# A helical minibinder against an ASCH domain

A loop valine sits in the middle of this site, touched by two helices of the starting binder. It belongs to an ASCH domain-containing protein from Geodermatophilaceae, and around it lie an acidic helix and two stretches rich in glycine and alanine.

Target sequence: MIVEIVTGADERPEARVVDVDDLGSLHLALGVVTDEEAAEALERSGLGRLQDAETAFLDVAALRAAAEPRATAGNWTTRWDEMIAGARAQGWLSDDGAKLQVHVESAAGA

Starting minibinder, 78 residues: SEQEKIEKRVKKAVEFFDDLIKIKIKAGKMSEKQREKFIYNLLLLRAKLNIYKKETKSPEIKELINIYIILTEEELAQ

Structure prediction before any mutation:
């Protein structure tokens, strides 16, 4: 599952959730966008906030709401719960469970 | 300023091209799906660089853009 900040050639950058059935390696992927554009698009989507060039915080409820309707794997909910539990165990989940810390990577590798 | 925004976009486009090349080198031999994505990203990058070329008033930024348009087109021709 990847949150992507991308644009067409002359379009405003938009955040979207892709690979919703792959619950490994959740991250923020940046296309050809500035950090300011990425931060604005991420905030506008309600999916999270850009902390800096390498770190973002995703809204867990918003991410699930964006991804779950598009999920096709029969065990998706179980794998989602496992992903969240793993993130908590590794210290990437906020104490209240509402925010998930992720790495920022280039969309070139997607 | 608007010109500073364009220059930041050009810097990100340059970085994105370099990232594409690093991924190509690391992959060695790309799968069909990887090659399709690589080509799509090159086409998008070329389109953005041509837009930025029209928008920038800086001769230095135009020269940088022209270099990366050539590099992008060389990759597309392979």
């Amino acid at each position: 599952m990847i949150v992507e900040i991308v644009t067409g050639a002359d379009e405003r950058p938009e955040a979207r959730v892709v690979d919703v059935d792959d619950l490994g390696s959740l991250h923020l992927a940046l296309g050809v966008v500035t950090d300011e554009e990425a931060a604005e698009a991420l905030e506008r989507s309600g999916l999270g906030r850009l902390q800096d060039a390498e770190t973002a915080f995703l809204d867990v409820a918003a991410l699930r709401a964006a991804a779950e309707p598009r999920a096709t794997a029969g065990n998706w909910t179980t794998r989602w719960d496992e992903m969240i539990a793993g993130a908590r165990a590794q210290g990437w989940l906020s104490d209240d469970g509402a925010k998930l810390q992720v790495h920022v990577e280039s969309a070139a590798g997607a | 300023s608007e010109q500073e925004k364009i220059e930041k976009r050009v810097k990100k486009a340059v970085e994105f091209f370099d990232d594409l090349i690093k991924i190509k080198i690391k992959a060695g031999k790309m799968s069909e799906k990887q090659r399709e994505k690589f080509i799509y990203n090159l086409l998008l990058l070329r389109a953005k660089l041509n837009i930025y070329k029209k928008e920038t008033k800086s001769p230095e930024i135009k020269e940088l853009i022209n270099i990366y348009i050539i590099l992008t087109e060389e990759e597309l021709a392979q």

All structures here are computed, and the binding verdicts are predictions drawn from them, not measurements.

On binder helix 1, Phe16 lies against that valine, Val32, and target Gly31, Ala107 and Ala108. Binder Arg9 and Lys12 pair with target Glu37 and Asp35, while binder Asp19, Leu20 and Ile23 follow the target from Ser106 to Gly109. On helix 2, Leu44, Lys48 and Ile51 face the target's Gly8–Ala9 loop. Each round mutates the parent, meaning the best binder so far.

## The two helices around target Val32

Round 1. Following Arg9Lys + Lys12Leu + Phe16Tyr, the binder is predicted to bind far less tightly, and the parent stays. No reliable pose emerges. Leucine cannot keep the salt bridge from Lys12 to target Asp35, and tyrosine brings a hydroxyl to a largely nonpolar patch, but the mutations cannot be judged separately.

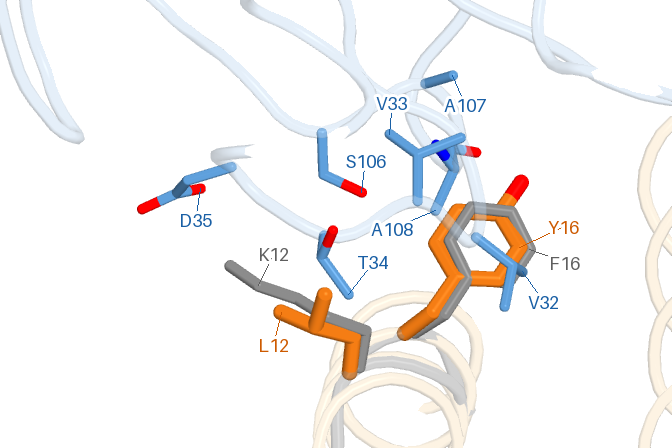
Phe16Tyr and Lys12Leu laid onto the parent's pose near target Val32, Asp35 and Ala108, with old side chains gray, new ones orange and target residues blue. Throughout, dashed lines are the polar contacts of just the one model drawn; a bond that most other predictions lack is treated as absent in the text.

Round 2. Think of Lys48Gln as a predicted downgrade, so it is dropped. Lysine hydrogen-bonds to the backbone of target Gly8 and rests against Ala9 and Val32. Glutamine keeps only the Val32 contact. Binder Tyr52 also comes to rest on that valine, apparently without making up for the lost hold on the loop.

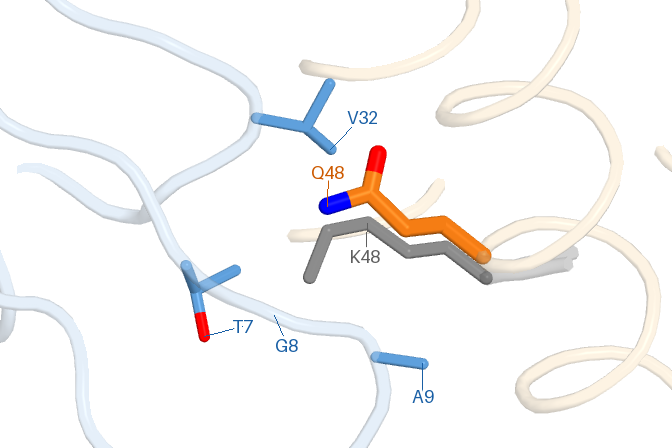
Lys48Gln beside target Thr7, Gly8, Ala9 and Val32.

Round 3. Flagging Phe16Leu: predicted to be looser than the parent, and not kept. Of the target patch under the ring, leucine reaches only Ala108. Binder Lys12 also loses its packing against target Val33 and Thr34, although binder Arg9 gains polar contacts with target Glu11. Leucine seems too small to span the patch, however hydrophobic it is.

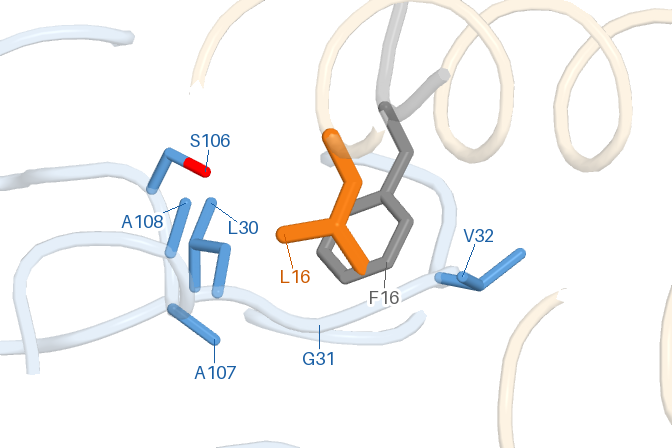
Phe16Leu among target Gly31, Val32, Ala107 and Ala108.

## The target's C-terminal stretch and the interface margins

Round 4. The predicted effect of Lys37Phe on binding is positive, and this variant becomes the parent. On helix 2, lysine only grazes target Ala110, whereas phenylalanine settles against both Ala108 and Ala110. Binder Ile23 gives up its own contact with target Ala108. Alanine methyl groups plausibly suit a flat nonpolar ring better than a flexible, charged chain.

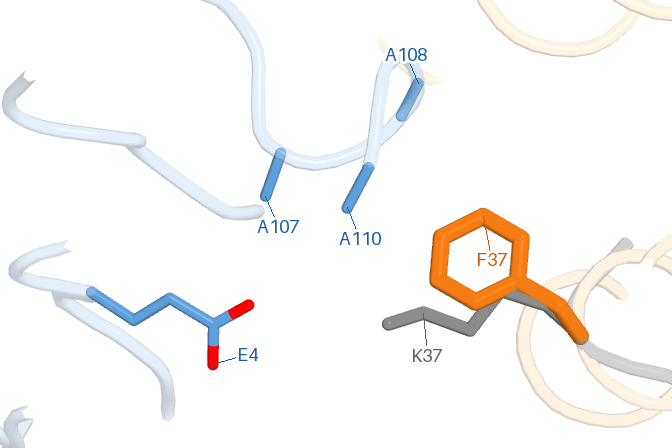
Lys37Phe near target Ala107, Ala108 and Ala110.

Round 5. Following Leu45Tyr, binding is expected to be much weaker, so leucine stays. This helix 2 residue just brushes target Val32 in the parent, and the variant cannot be placed with confidence. There may be too little room for a long ring with a polar tip, though no contacts are available to confirm it.

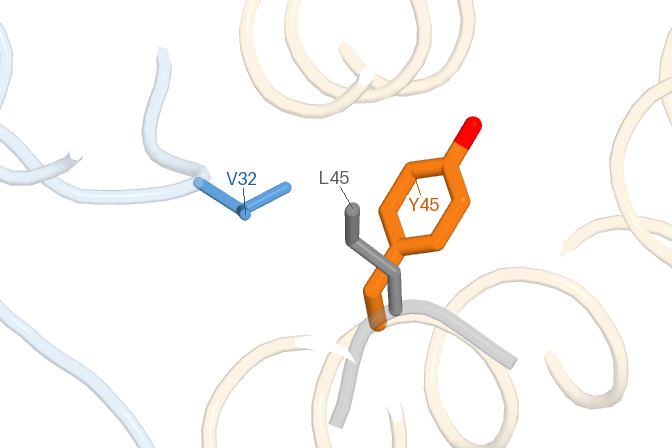
Leu45Tyr next to target Val32.

Round 6. Think of Lys5Leu + Ile23Ala + Leu49Phe as an upgrade to predicted binding, with all three carried forward. Binder position 5 skims target Thr34 before and after. Ala23 trades isoleucine's packing against target Gly109 for a faint touch on Ala108 and Gly109, and binder position 49 has no lasting target contact in either form. The contacts do not explain the gain, and no single mutation can take the credit.

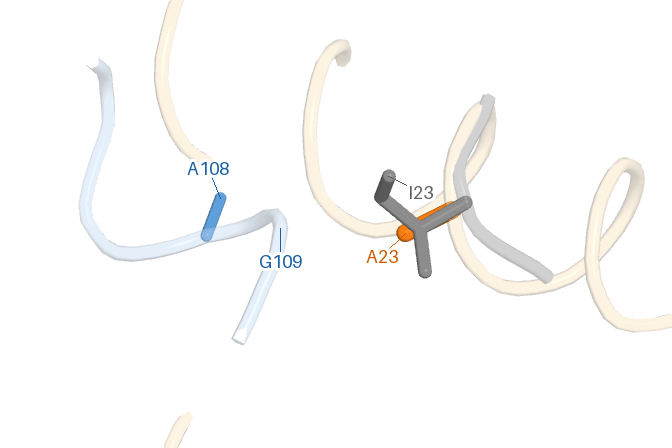
Ile23Ala beside target Ala108 and Gly109.

Round 7. Flagging Asp19Trp + Phe37Ile + Lys48Ser: computed to be far looser, and discarded. In the parent, these positions supply the hydrogen bond to target Ser106, the ring against Ala108 and Ala110, and the hydrogen bond to the Gly8 backbone. The variant has no dependable pose, and disturbing any of these could contribute.

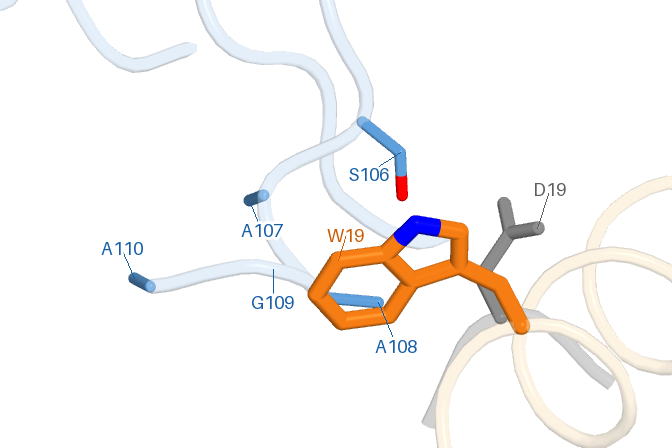
Asp19Trp laid onto the parent's pose along target Ser106 to Ala110.

Round 8. The modelled effect of Ala13Leu is strongly negative, and alanine is retained. Either side chain at this helix 1 position makes only glancing contact with target Val32, but with leucine the pose shifts. Binder Lys8 and Arg9 lose their salt bridges to target Glu36 and Glu37, and binder Lys12 leaves target Val33, while binder Leu44 gains target Val32. The extra bulk probably keeps helix 1 from seating closely.

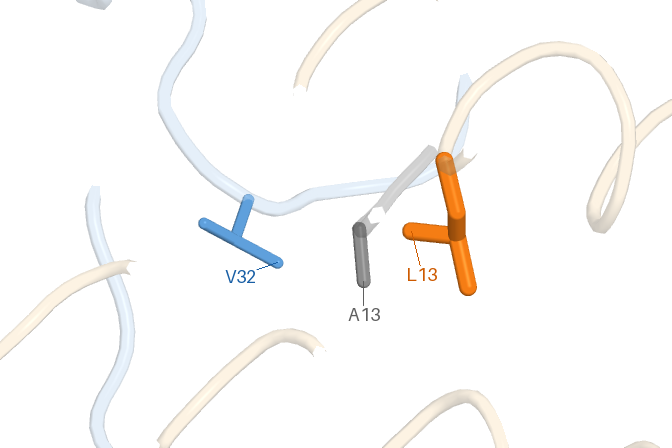
Ala13Leu next to target Val32.

## Helix 2 and the target's Gly8–Ala9 loop

Round 9. Following Lys48Leu, the binder is predicted to hold the target less tightly, and the parent stands. Leucine preserves the packing against target Ala9 and Val32 but has no side-chain donor for the Gly8 backbone. As the other contacts are unchanged, the comparison suggests that lysine's amino group matters in its own right.

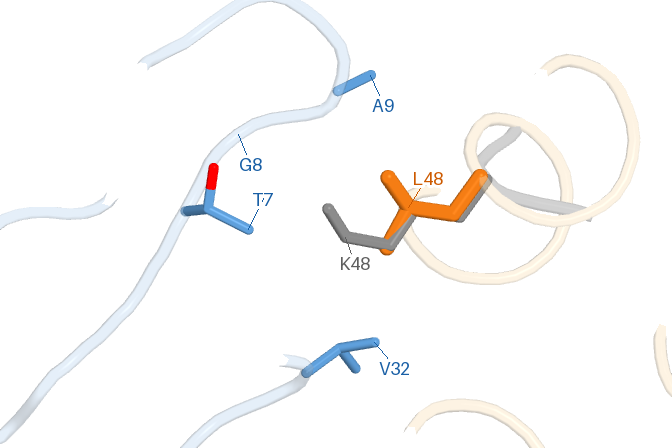
Lys48Leu facing target Gly8, Ala9 and Val32.

Round 10. Think of Lys48Ser as a large predicted downgrade, also set aside. Serine hardly reaches target Ala9 and loses both the Gly8 hydrogen bond and the Val32 packing. Its hydroxyl can donate a hydrogen bond, but presumably sits too close to the helix to deliver one here. Losing the packing as well may be why it fares worse than leucine.

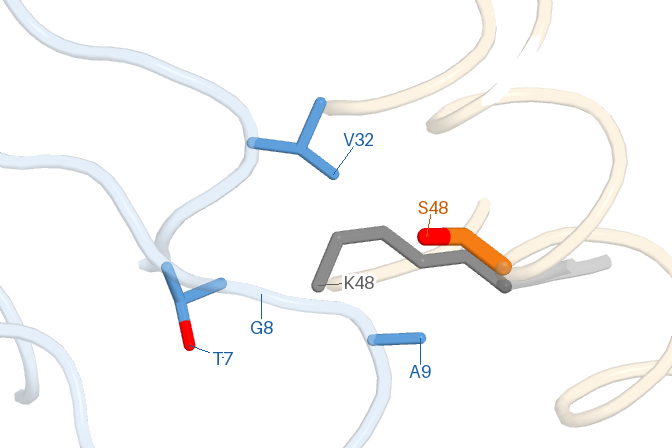
Lys48Ser with target Thr7, Gly8, Ala9 and Val32.

Round 11. Flagging Lys48Phe: expected to be looser than the parent, so lysine stays. The ring spreads over target Thr7, Gly8, Ala9 and Val32, and binder Arg9 gains a hydrogen bond to the backbone of target Ala9. However, target Gly8 loses both its hydrogen bond from the lysine and its contact with binder Leu44. Broader packing does not appear to replace a well-placed polar group.

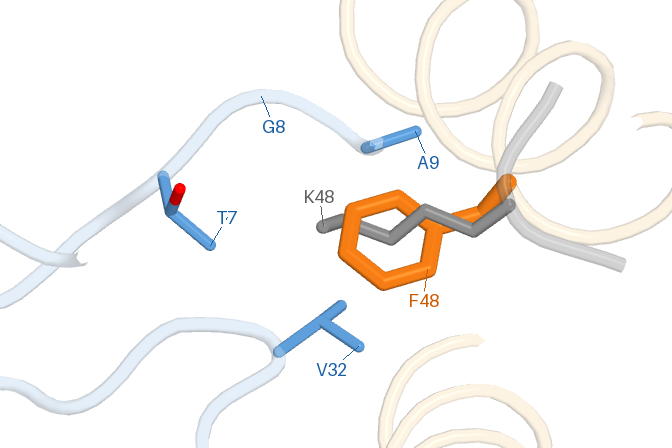
Lys48Phe against target Thr7, Gly8, Ala9 and Val32.

Round 12. The computed effect of Ile51Asn on binding is positive, and the mutation joins the parent. Isoleucine leans on target Ala9, while asparagine scarcely meets it. A smaller polar residue may sit more comfortably by this loop, or let neighbouring side chains settle differently, but the thinner contact does not itself explain the gain.

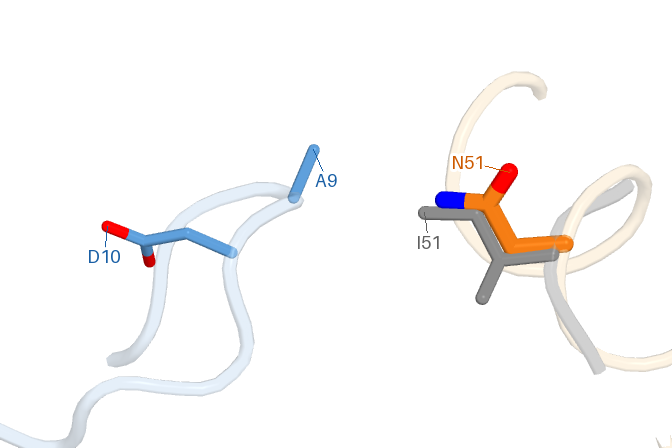
Ile51Asn near target Ala9 and Asp10.

## The patch between target Val32 and Ala108

Round 13. Following Phe16Asp, predicted binding is far weaker, and the parent is unchanged. The ring that covers target Gly31, Val32, Ala107 and Ala108 gives way to a short carboxylate, and no convincing pose remains. Aspartate would probably leave the patch unfilled while paying to shed water, with no positive partner there.

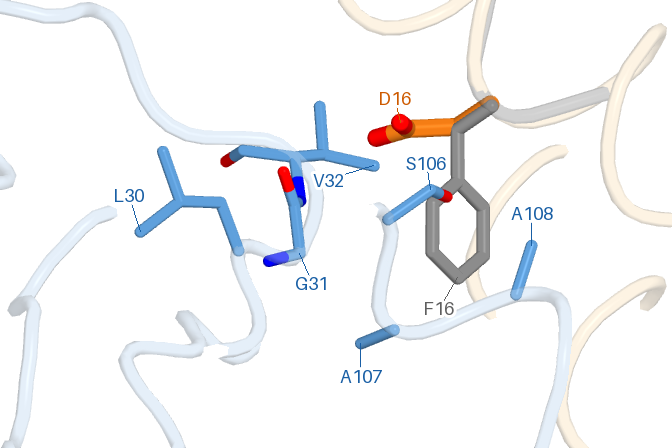
Phe16Asp laid onto the parent's pose among target Gly31, Val32, Ala107 and Ala108.

Round 14. Think of Phe16Ser + Asp19Tyr + Leu20Arg as a steep downgrade in the prediction, with nothing kept. These mutations remove the central ring, replace the partner of target Ser106 and put a charge where leucine meets target Ala108. The variant's placement is uncertain, so the loss of helix 1's nonpolar face is only a likely explanation.

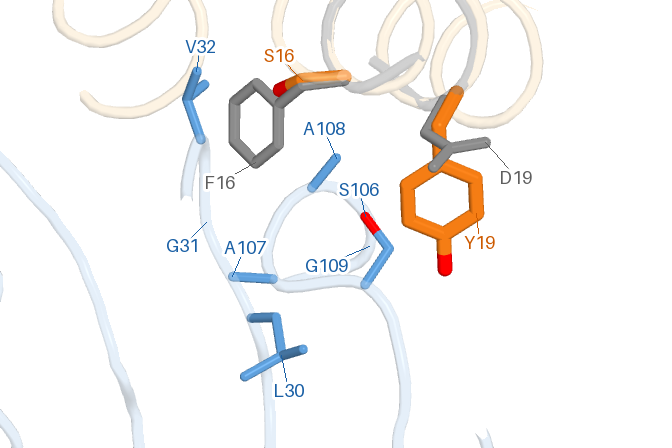
Phe16Ser and Asp19Tyr laid onto the parent's pose near target Val32, Ser106 and Ala108.

Round 15. Flagging Leu5Tyr + Phe16Leu + Leu20Ile: modelled as much looser, and dropped. The binder adopts a different pose. Its Leu16 lies along target Val32, Val33 and Thr34, and its Ile20 meets target Ala107 in place of Ala108. Binder Tyr5 loses leucine's light touch on target Thr34 and Glu37. As in round 3, Leu16 fails to bridge the two target segments, though the other mutations may share the blame.

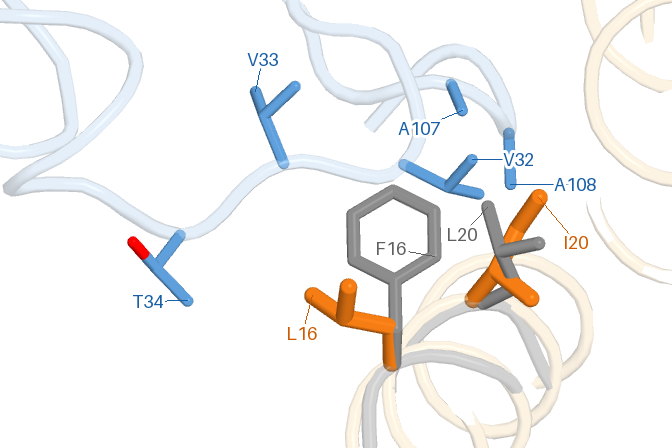
Phe16Leu and Leu20Ile near target Val32 to Thr34, Ala107 and Ala108, with the parent laid onto the new pose.

## The acidic flanks and the centre

Round 16. The predicted effect of Lys48Glu is strongly negative, so the parent keeps lysine. In this parent, Lys48 hydrogen-bonds to target Thr7 and the Gly8 backbone, forms a salt bridge with Glu11 and lies against Val32. Glutamate retains only the Val32 contact. Binder Arg9 also loses target Glu11, and binder Leu44 loses target Gly8. Glutamine keeps the same packing at a smaller cost in round 2, albeit in an earlier parent, which points to charge repulsion as an added penalty.

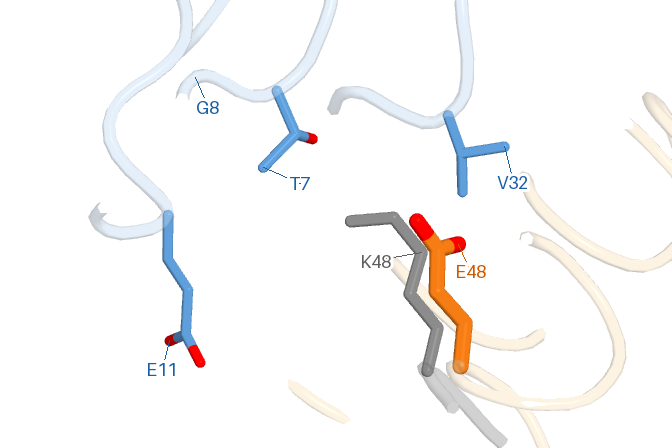
Lys48Glu beside target Thr7, Gly8, Glu11 and Val32.

Round 17. Following Lys8Leu + Lys12Val + Phe16Ser, the binder is expected to bind far less tightly, and the set is discarded. The two lysines form salt bridges with target Glu36 and Asp35, which nonpolar replacements cannot do, and serine offers little of the ring's surface. No trustworthy pose results, and the costs of lost charge and lost packing cannot be separated.

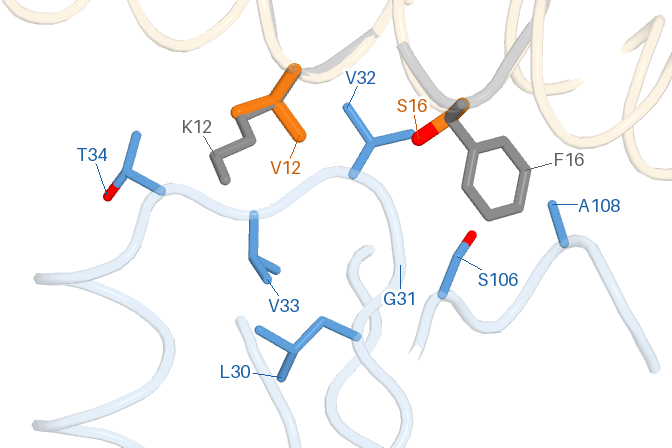
Phe16Ser and Lys12Val laid onto the parent's pose near target Val32, Val33, Thr34 and Ala108.

Round 18. Think of Lys12Arg + Phe16Tyr + Asp19Tyr as a major predicted downgrade, leaving the parent in place. Arginine hydrogen-bonds to the backbone of target Leu30, Gly31 and Val33 but gives up the Asp35 salt bridge. Binder Tyr19 touches target Ser106 without the former hydrogen bond. Binder Leu45 gains target Val32, yet binder Tyr16 and Leu20 both miss target Ala108. The new contacts seem not to compensate for those they displace.

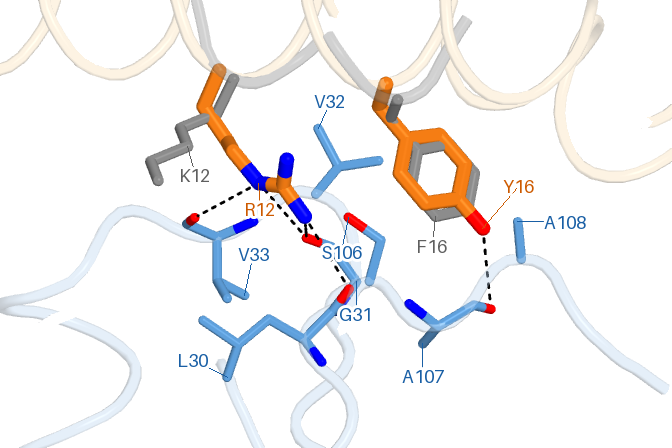
Phe16Tyr and Lys12Arg with target Leu30 to Val33 and Ser106 to Ala108.

Round 19. Flagging Phe16Asp + Phe37Val + Ala47Glu: predicted to be far looser, and not carried forward. Both rings that meet target Ala108 are removed, and an acid replaces the alanine that skims target Ala9. The binder finds no reliable placement. Phe16Asp alone has a similar result in round 13, so little can be inferred about the other two mutations.

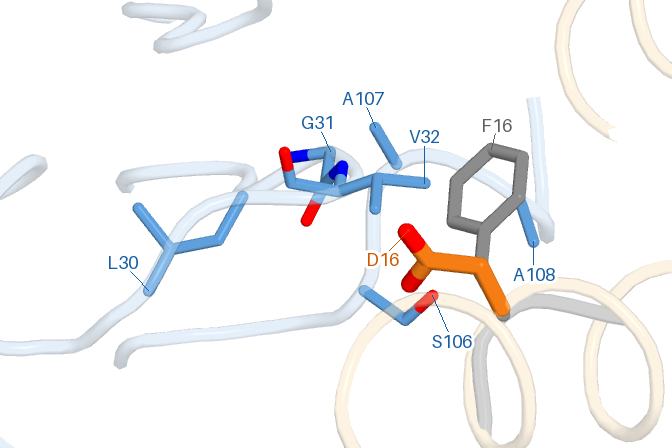
Phe16Asp laid onto the parent's pose between target Leu30 to Val32 and Ser106 to Ala108.

## The whole interface

The best design of the series is the round 12 variant, carrying Lys5Leu + Ile23Ala + Lys37Phe + Leu49Phe + Ile51Asn. Its predicted binding ranks far above that of the start, and its interface is modelled with confidence.

Final sequence: SEQELIEKRVKKAVEFFDDLIKAKIKAGKMSEKQREFFIYNLLLLRAKFNNYKKETKSPEIKELINIYIILTEEELAQ

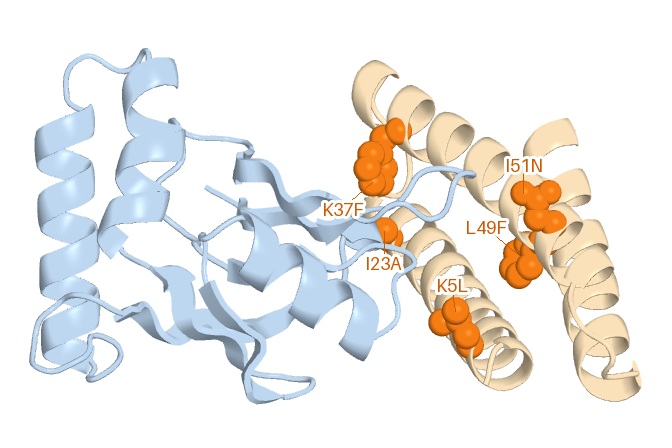
The whole final complex, with the target pale blue, the binder pale orange and the side chains that differ from the start as orange spheres.

The predictions favor a binder that lays aromatic rings over this target's small nonpolar residues. Binder Phe16 spans target Gly31, Val32, Ala107 and Ala108, with binder Leu20 alongside, and binder Phe37 extends the cover to target Ala110. At binder position 48 they favor lysine over every alternative tried, probably because its chain lies against target Val32 while its charged tip reaches Thr7, Gly8 and Glu11.

Around this centre, the favored design meets the target's acids with positive charges: binder Lys8 with target Glu36, binder Arg9 with target Glu11 and Glu37, and binder Lys12 with target Asp35. Binder Asp19 and Tyr52 add hydrogen bonds to target Ser106 and Glu11. None of these five is mutated alone, so their individual worth is less certain. At binder position 51, asparagine is preferred to isoleucine despite making less contact.

The predictions argue against a smaller or acidic side chain at binder position 16, a short or acidic one at 48 in particular, and added bulk at 13 or 45, where a light touch on target Val32 does not appear to mean there is room to spare.